# Fitting an antibody to a surface that is part oil, part charge

Exposed phenylalanine and leucine side chains favor an oily partner. Aspartate, lysine and arginine are costly to bury unless something replaces the water around them. This site, on a STAS/SEC14 domain-containing protein from Flavobacteriales, puts both kinds side by side on a patch of helices and loops, and an antibody Fv has to accommodate them together.

Target sequence: MSNLLTFPFGKVTVHDNYIIVVMNEGIVVTPDFNSVLEDIAKTYFSNKAFVYITHRINSYSVDPNIYFKTSQITNLKGFAVVTGDKLYRDNVALEKTFFSKPFKSFAQLNKAIDWANNLLESN

Starting antibody: VH: EVKLQQSGAELARPGTSVKLSCKASGYTFTSYFMQWIKQRPGQGLEWIGAVYAKNGIIRFSQKFKGKATLTADKSSSTAYMQLSSLSSEDSAVYFCARFGFWDGGIVILALDYWGQGTSVTVSA VL: DIVMTQSQKFMSTSIGDRVSITCKASQNTGASAAWYQQKPGQSPKLLIYSTSKRHTGVPDRFIGSESGTDFTLTISNMQSEDLADYFCQQFYDGTLAFGAGTKLELK

Modelled complex:
């Protein structure tokens, strides 16, 4: 069973071991987003690990400095980026440099979900 | 006009240390990675590591961990690299170079501006 | 770490020729490549970024391309000023990797 959370920046679907985030068209993701993510981690994952999956359906901008603080969330064990557009892979490669935990990109959402489940099973 | 001004040539004895500098101007120093690259005479380019001055992120080539120490001074827009326990294999030209990054769109994963290089000679 | 292999250390060519320099990544990372030109006694200069985009001031005869893990720099009408060393580069997983270089020489 999943919970859908709606915000001005986009939508978050909370699953048992991961969240799926879809950002709205044209937003700028800044470090202030971390407070929302911290609240989600505390509310829905207080006693367990989870993986963050961002599904990049829309065009938006990310300040890569967000990832330095995001990687410090204790029960967040990995970060997955799903994008089918090769044009944006350089952006993802730079963003990865700022994140100190497992960080991987995928063309397909189901592959990211598989990765998330495997990451949590193997610790 | 982006400029990276590197410190002058170094002559050093084996087993000692040297500290090289790279002063940046013409852009926001804290918004870009500063990369360090080694080139021995007649040889190719070897990546040493990078520093991102805004929050202190440092990355190293596996080969240069323990050999190089990277720092940055935000107030002077200057990156530093210290080479320790020098040997003849450390004799080379060392470049600093800016690694491109743009907030809000275009990302350049390339070294768009280079310093002039600093020659380090280690002799017995 | 990613290894970028430029299999030809030297290439002999003539003015006006079409020259292709190749570079192979050790893994299919999906990452783009950059290319640099270096002349004796000078710092490297950026030619191509994002695999196929020319840096400001780079002549149209420099063409970058990719196929899987293979990256190619093509000079469509070689000029005397193009005699230099050429290096490929990739950024992946927080690290940079350079090819060993290819030197263009006159026949």
């Amino acid at each position: 069973m999943s919970n859908l959370l709606t915000f001005p920046f986009g939508k978050v679907t909370v699953h048992d071991n991961y969240i799926i985030v879809v950002m709205n068209e044209g937003i700028v993701v800044t470090p202030d987003f971390n407070s929302v993510l911290e609240d989600i981690a505390k509310t829905y994952f207080s006693n367990k690990a989870f993986v963050y999956i961002t599904h990049r359906i829309n065009s938006y901008s990310v300040d890569p400095n967000i990832y330095f603080k995001t990687s410090q969330i204790t029960n967040l064990k990995g970060f997955a980026v799903v994008t089918g557009d090769k044009l944006y892979r350089d952006n993802v490669a730079l963003e990865k440099t700022f994140f100190s935990k497992p960080f991987k990109s995928f063309a397909q959402l189901n592959k990211a979900i598989d990765w998330a489940n495997n990451l949590l099973e193997s610790n | 006009e982006v400029k990276l001004q590197q410190s002058g040539a170094e002559l050093a004895r084996p087993g000692t240390s040297v500290k090289l500098s790279c002063k940046a101007s013409g852009y926001t120093f804290t918004s870009y990675f500063m990369q360090w690259i080694k080139q021995r005479p007649g040889q190719g380019l070897e990546w040493i590591g990078a520093v991102y001055a805004k929050n202190g992120i440092i990355r190293f080539s596996q080969k240069f961990k323990g050999k190089a120490t990277l720092t940055a001074d935000k107030s002077s827009s200057t990156a530093y690299m210290q080479l320790s326990s020098l040997s003849s294999e450390d004799s080379a030209v060392y470049f600093c170079a800016r690694f491109g990054f743009w907030d809000g769109g275009i990302v350049i994963l390339a070294l768009d501006y280079w310093g002039q290089g600093t020659s380090v000679t280690v002799s017995a | 770490d990613i290894v970028m292999t430029q299999s030809q250390k030297f290439m002999s060519t003539s003015i006006g020729d079409r020259v292709s320099i190749t570079c192979k990544a050790s893994q299919n990372t999906g990452a783009s490549a950059a290319w640099y030109q270096q002349k004796p006694g000078q710092s490297p200069k950026l030619l191509i970024y994002s695999t196929s985009k020319r840096h400001t001031g780079v002549p149209d005869r420099f063409i970058g391309s990719e196929s899987g893990t293979d990256f190619t720099l093509t000079i469509s009408n070689m000029q005397s000023e193009d005699l230099a060393d050429y290096f490929c580069q990739q950024f992946y997983d927080g690290t940079l990797a350079f090819g060993a270089g290819t030197k263009l020489e006159l026949k």

Every structure and binding outcome here comes from computational prediction, and none has been measured. Residues are numbered sequentially along each chain, without a standard antibody scheme. Each mutant is made from the best design so far, called the reference, and compared with it.

## Polar contacts along the target's helix

The first mutant is light-chain Ser32Tyr/Asp93Leu. Ser32 hydrogen-bonds to target Asp90, and Asp93 forms a salt bridge with target Lys96. Does the pair give the target a stronger predicted partner than the reference?

Result: No, a weaker one. The mutant cannot be placed reliably, so its contacts are unknown. Leucine cannot form the salt bridge and tyrosine may be too long for serine's place; either could be responsible.

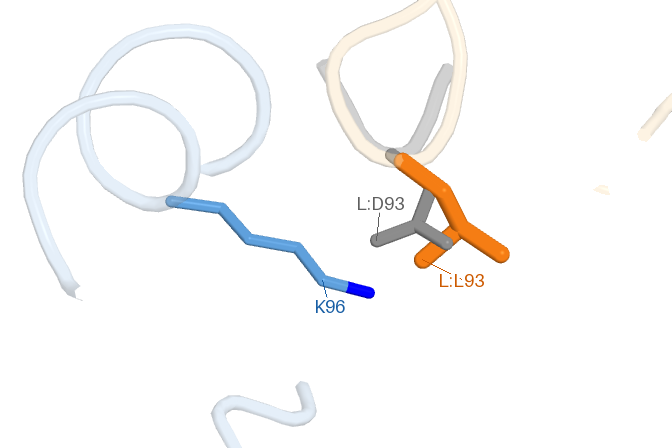
Light-chain Asp93Leu, overlaid on the earlier design's pose near target Lys96, with the old side chain gray, the new one orange and the target blue. The close-ups each come from a single predicted structure, whose polar contacts are dashed; the description keeps to bonds found in a majority of the models.

Next comes heavy-chain Phe101Tyr/Gly105Arg, in CDR-H3. Phe101 has no consistent target contact, while the backbone of Gly105 hydrogen-bonds to target Asn91. Does predicted binding drop?

Result: No, it holds about steady, and the reference stays. Neither new side chain keeps in contact with the target, and the bond to Asn91 is gone. Both substitutions could be harmless, or their effects could cancel.

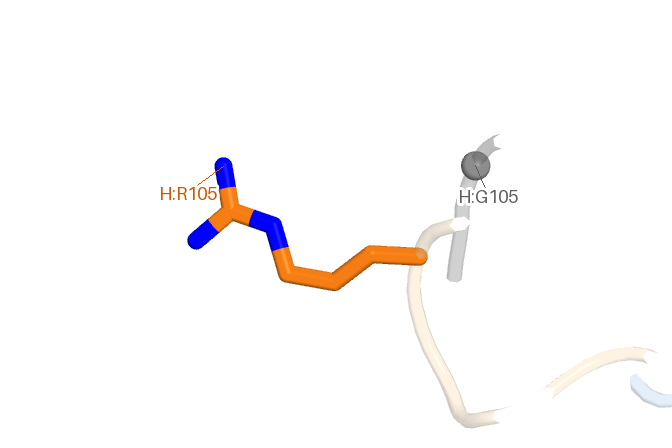
Heavy-chain Gly105Arg, with no target residue near enough to draw.

Heavy-chain Arg59 lies against target Thr97 and hydrogen-bonds to its backbone, while light-chain Ser32 bonds to target Asp90. Is predicted binding up, down or flat after heavy-chain Arg59Phe/light-chain Ser32Lys?

Result: Down, with no dependable pose. Phenylalanine has no side-chain donor for the Thr97 backbone. Lysine might seem a natural partner for Asp90, but opposite charges help only if the longer side chain fits.

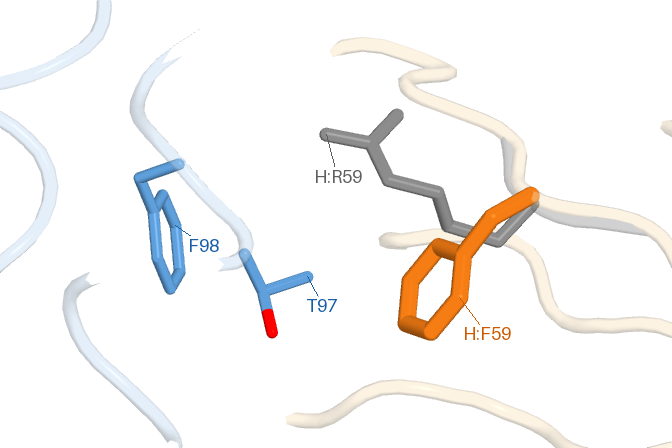
Heavy-chain Arg59Phe, overlaid on the earlier design's pose beside target Thr97 and Phe98.

Heavy-chain Arg59His/light-chain Phe91Asp changes that same partner of target Thr97, along with a ring that rests on target Ala93. Does it reduce predicted binding?

Result: Yes, it does, and the complex is too uncertain to read. Histidine may fall short of arginine's reach, while aspartate brings charge to a nonpolar contact. The two effects cannot be separated here.

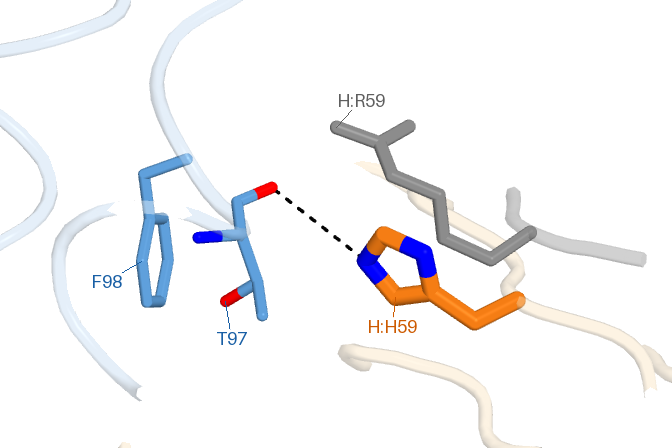
Heavy-chain Arg59His beside target Thr97 and Phe98.

## Around target Asn65, Arg89 and Leu94

Heavy-chain Lys54, in CDR-H2, only grazes target Asn65. Is the Lys54Pro mutant a stronger binder in the prediction?

Result: No, it binds about as well and is set aside. Pro54 makes no lasting target contact. Elsewhere, heavy-chain Ile106 gains contact with target Tyr88 and light-chain Phe91 loses target Ala93. The lysine probably contributes little.

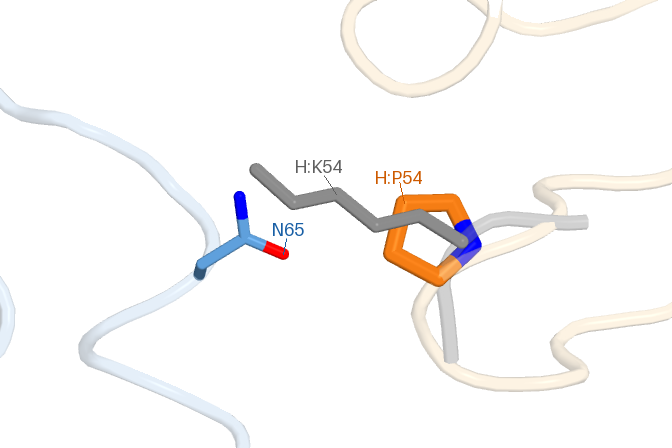
Heavy-chain Lys54Pro near target Asn65.

Heavy-chain Leu109 sits against target Asp90 and Leu94, and light-chain Gly30 brushes target Arg89. Is heavy-chain Leu109Val/light-chain Gly30Asn predicted to bind more tightly than the reference?

Result: No, about as tightly, so the reference stands. The shorter valine keeps Asp90 but loses Leu94, and Asn30 just skims target Lys86 and Arg89. Heavy-chain Val107 also covers Leu94 in the reference, which may make that loss tolerable.

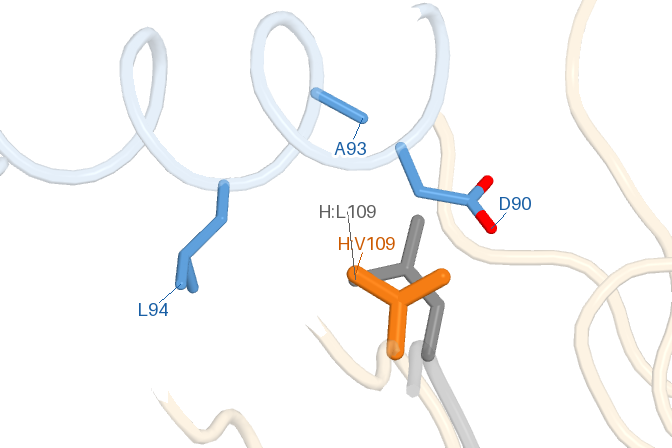
Heavy-chain Leu109Val among target Asp90, Ala93 and Leu94.

Light-chain Gly30Ala/Ser32Gly alters CDR-L1 at both its slight contact with target Arg89 and its hydrogen bond to target Asp90. Would you expect a stronger partner for the target?

Result: No, the prediction is for a weaker one, without a well-defined pose. Glycine removes the serine hydroxyl. Larger and smaller replacements for Ser32 have now all accompanied losses, suggesting that a small hydrogen-bond donor suits Asp90, although each came with a second substitution.

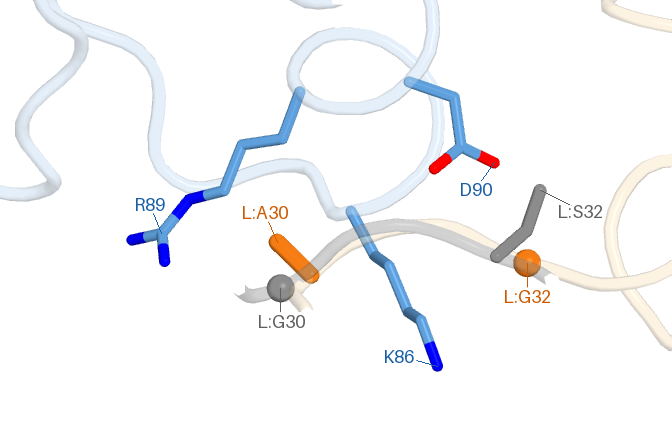
Light-chain Gly30Ala/Ser32Gly near target Lys86, Arg89 and Asp90.

Heavy-chain Phe101Tyr now appears alone, adding a hydroxyl to a ring with no regular target contact. Does computed binding drop?

Result: No, it climbs, and this mutant becomes the reference. Tyr101 lightly touches target Leu94, and light-chain Phe91 gains contact with target Thr97. Such modest changes do not fully explain the gain. The comparison does suggest that heavy-chain Gly105Arg offset the tyrosine's benefit earlier.

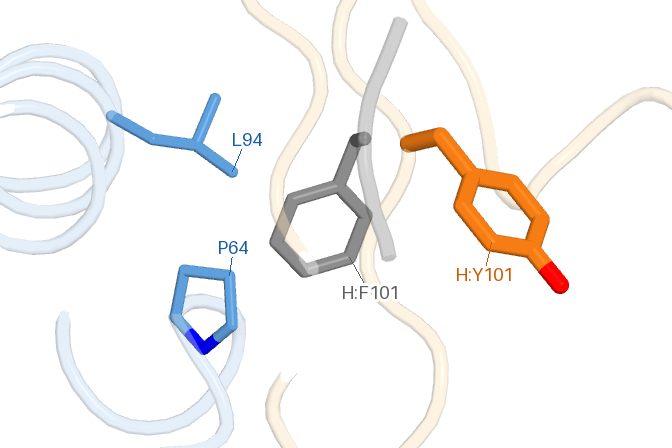
Heavy-chain Phe101Tyr near target Pro64 and Leu94.

## CDR-L2 and its neighbors

In the new reference, light-chain Thr51 hydrogen-bonds to target Arg89, and light-chain Phe91 lies on target Thr97. Up, down or flat: where does predicted binding go after Thr51Asn/Phe91Glu?

Result: Sharply down, and no trustworthy pose emerges. As with aspartate at this position, glutamate trades a broad nonpolar face for a charge that is costly to bury. Asn51 may also miss the bond to Arg89.

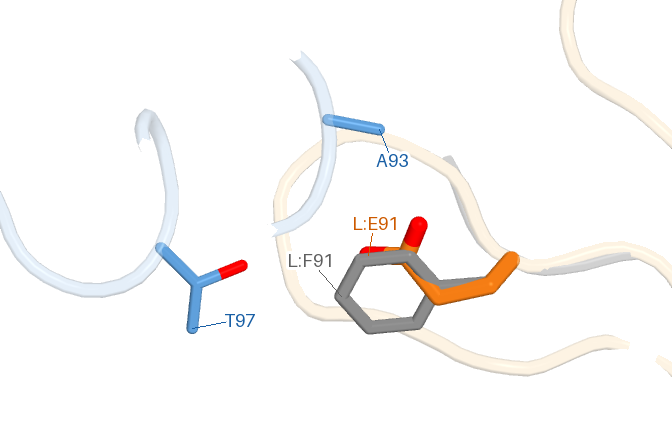
Light-chain Phe91Glu, overlaid on the earlier design's pose beside target Ala93 and Thr97.

Heavy-chain Asn55 now rests against target Phe68, and light-chain Ser50 hydrogen-bonds to target Asp90. Does heavy-chain Asn55Asp/light-chain Ser50Asn reduce modelled binding?

Result: Yes, by a wide margin, leaving the contacts unresolved. Aspartate has nearly asparagine's shape, but its negative charge is probably unwelcome against an aromatic ring. The bulkier Asn50 could also disturb the bonding around Asp90.

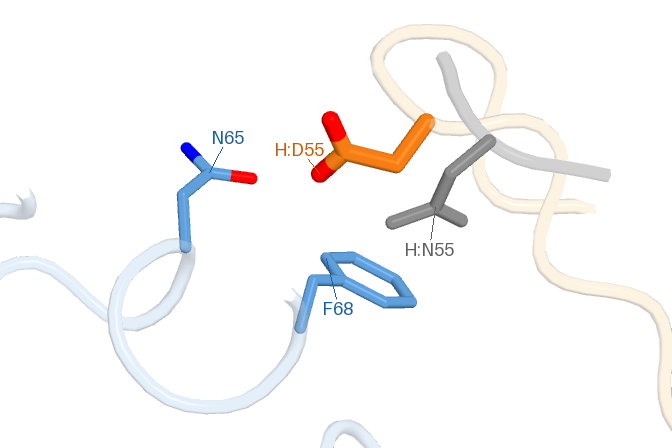
Heavy-chain Asn55Asp beside target Asn65 and Phe68.

## The target's charged loop and aromatic patch

Light-chain Gly30 hydrogen-bonds through its backbone to target Arg89 in this reference. Is the Gly30Arg mutant predicted to be a stronger binder?

Result: No, a weaker one, with an uncertain placement. The nearby target loop offers an acidic partner in Asp85, but also positive charges in Lys86 and Arg89. In this antibody, the arginine may not find a favorable position among them.

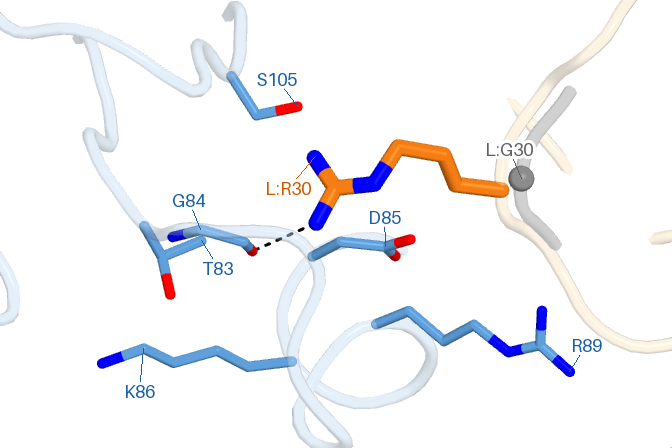
Light-chain Gly30Arg with target Thr83, Gly84, Asp85, Lys86, Arg89 and Ser105.

Heavy-chain Asn55Phe/light-chain Gly94Ser replaces the amide against target Phe68 and a glycine that just reaches target Thr97. Does it bind more tightly than the reference in the prediction?

Result: Yes, more tightly, and both substitutions are carried forward. Phe55 nestles against target Asn65, Phe68 and Phe98, and heavy-chain Ile57 gains contact with Phe68. Ser94 only brushes target Lys96 and Thr97. Better cover of the aromatic patch is a plausible explanation, consistent with the aspartate mutant's loss, but the serine's share is unknown.

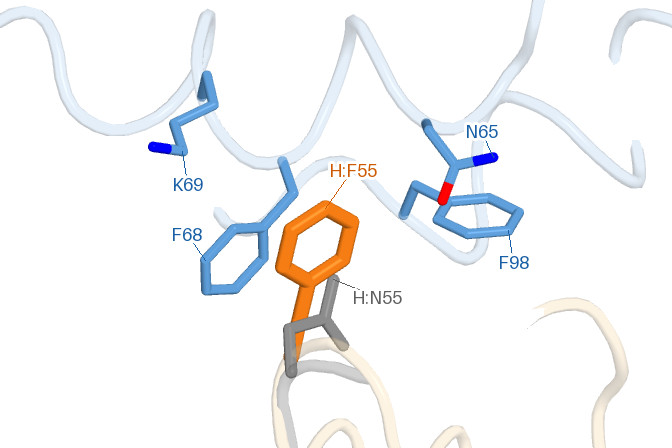
Heavy-chain Asn55Phe among target Asn65, Phe68, Lys69 and Phe98.

Heavy-chain Tyr101 now lies on target Pro64 and hydrogen-bonds to target Asn65, while light-chain Phe91 covers target Ala93 and Thr97. Does heavy-chain Tyr101Trp/light-chain Phe91Asn give the target a stronger predicted partner?

Result: No, a much weaker one, which the prediction cannot position with confidence. Tryptophan is larger and lacks the hydroxyl. Asparagine is neutral, so if Phe91 is behind these repeated losses, the missing ring may matter as well as any added charge.

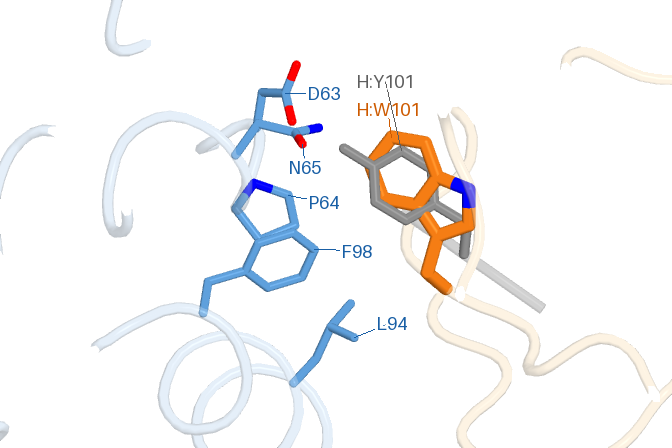
Heavy-chain Tyr101Trp with target Asp63, Pro64, Asn65, Leu94 and Phe98.

Light-chain Gly30 now grazes target Lys86 and Arg89, and light-chain Ala31 grazes target Asp90. How would you judge Gly30Arg/Ala31Val: does predicted binding drop?

Result: No, it climbs, making this the new reference. Arg30 forms a salt bridge with target Asp85 and hydrogen-bonds to its backbone. It also shares a backbone hydrogen bond with target Arg89, despite their like charges sitting close. Val31 presses against Arg89, while light-chain Glu66 loses its salt bridge to target Lys86.

Why does arginine fare differently this time? Valine may help seat the loop, but the reference has also acquired heavy-chain Phe55 and light-chain Ser94 since Gly30Arg was tried alone. The difference cannot be assigned to Val31 by itself.

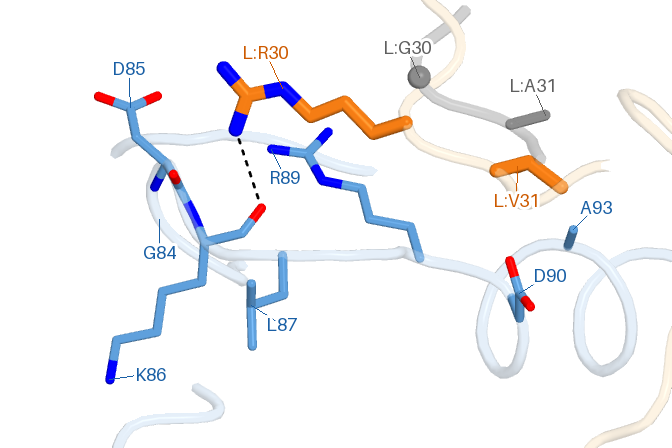
Light-chain Gly30Arg/Ala31Val with target Gly84, Asp85, Lys86, Leu87, Arg89, Asp90 and Ala93.

Neither light-chain Ala33 nor light-chain Tyr92 has a persistent target contact. Is predicted binding up, down or flat after Ala33Val/Tyr92Asn?

Result: Essentially flat, so neither substitution is kept. Val33 stays clear of the target and Asn92 only skims target Ala93. Both positions seem peripheral, even though their immediate neighbors make contacts.

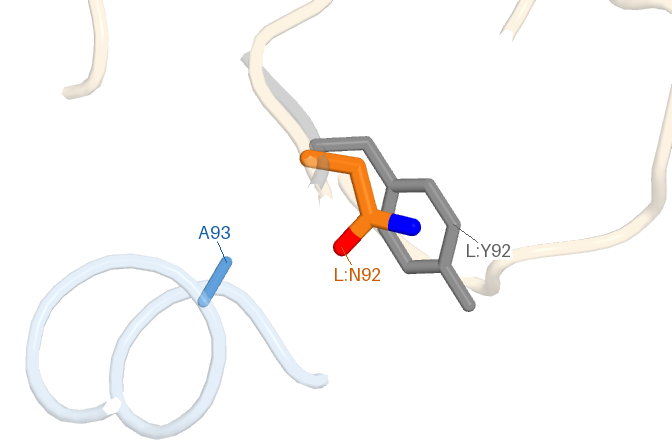
Light-chain Ala33Val/Tyr92Asn, shown at Tyr92Asn near target Ala93.

## The assembled interface

The best design carries heavy-chain Asn55Phe/Phe101Tyr and light-chain Gly30Arg/Ala31Val/Gly94Ser. It is predicted to bind far better than the starting antibody, with moderate confidence in the modelled interface.

Final antibody: VH: EVKLQQSGAELARPGTSVKLSCKASGYTFTSYFMQWIKQRPGQGLEWIGAVYAKFGIIRFSQKFKGKATLTADKSSSTAYMQLSSLSSEDSAVYFCARFGYWDGGIVILALDYWGQGTSVTVSA VL: DIVMTQSQKFMSTSIGDRVSITCKASQNTRVSAAWYQQKPGQSPKLLIYSTSKRHTGVPDRFIGSESGTDFTLTISNMQSEDLADYFCQQFYDSTLAFGAGTKLELK

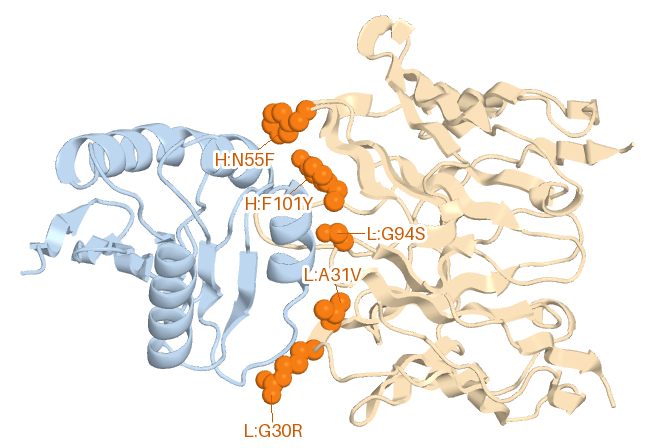
The whole final complex, with the target pale blue, the antibody pale orange and the side chains that differ from the start as orange spheres.

## What this target wants

The predictions favor aromatic and nonpolar cover over target Phe68 and Phe98, supplied by heavy-chain Phe33, Tyr52, Phe55 and Ile57. Heavy-chain Val107 covers target Leu94, and light-chain Phe91 covers target Ala93 and Thr97. Heavy-chain Trp102, never varied, lies against target Val28 and Val62 through Pro64. Tyrosine is favored at heavy-chain 101, though its contacts shift between designs and it is not among the final steady ones.

The favored polar partners are a small hydroxyl at light-chain 32 for target Asp90, an acid at light-chain 93 for target Lys96, and a long donor at heavy-chain 59 for the target's Thr97 backbone. Light-chain Arg30 suits target Asp85 in the final setting, with Val31 beside it, but is unfavorable alone in an earlier one.

The predictions argue against polar or acidic replacements for light-chain Phe91, an acid at heavy-chain 55, and resizing light-chain Ser32. Those cautions all come from paired substitutions, so they are firmest where different mutants point the same way.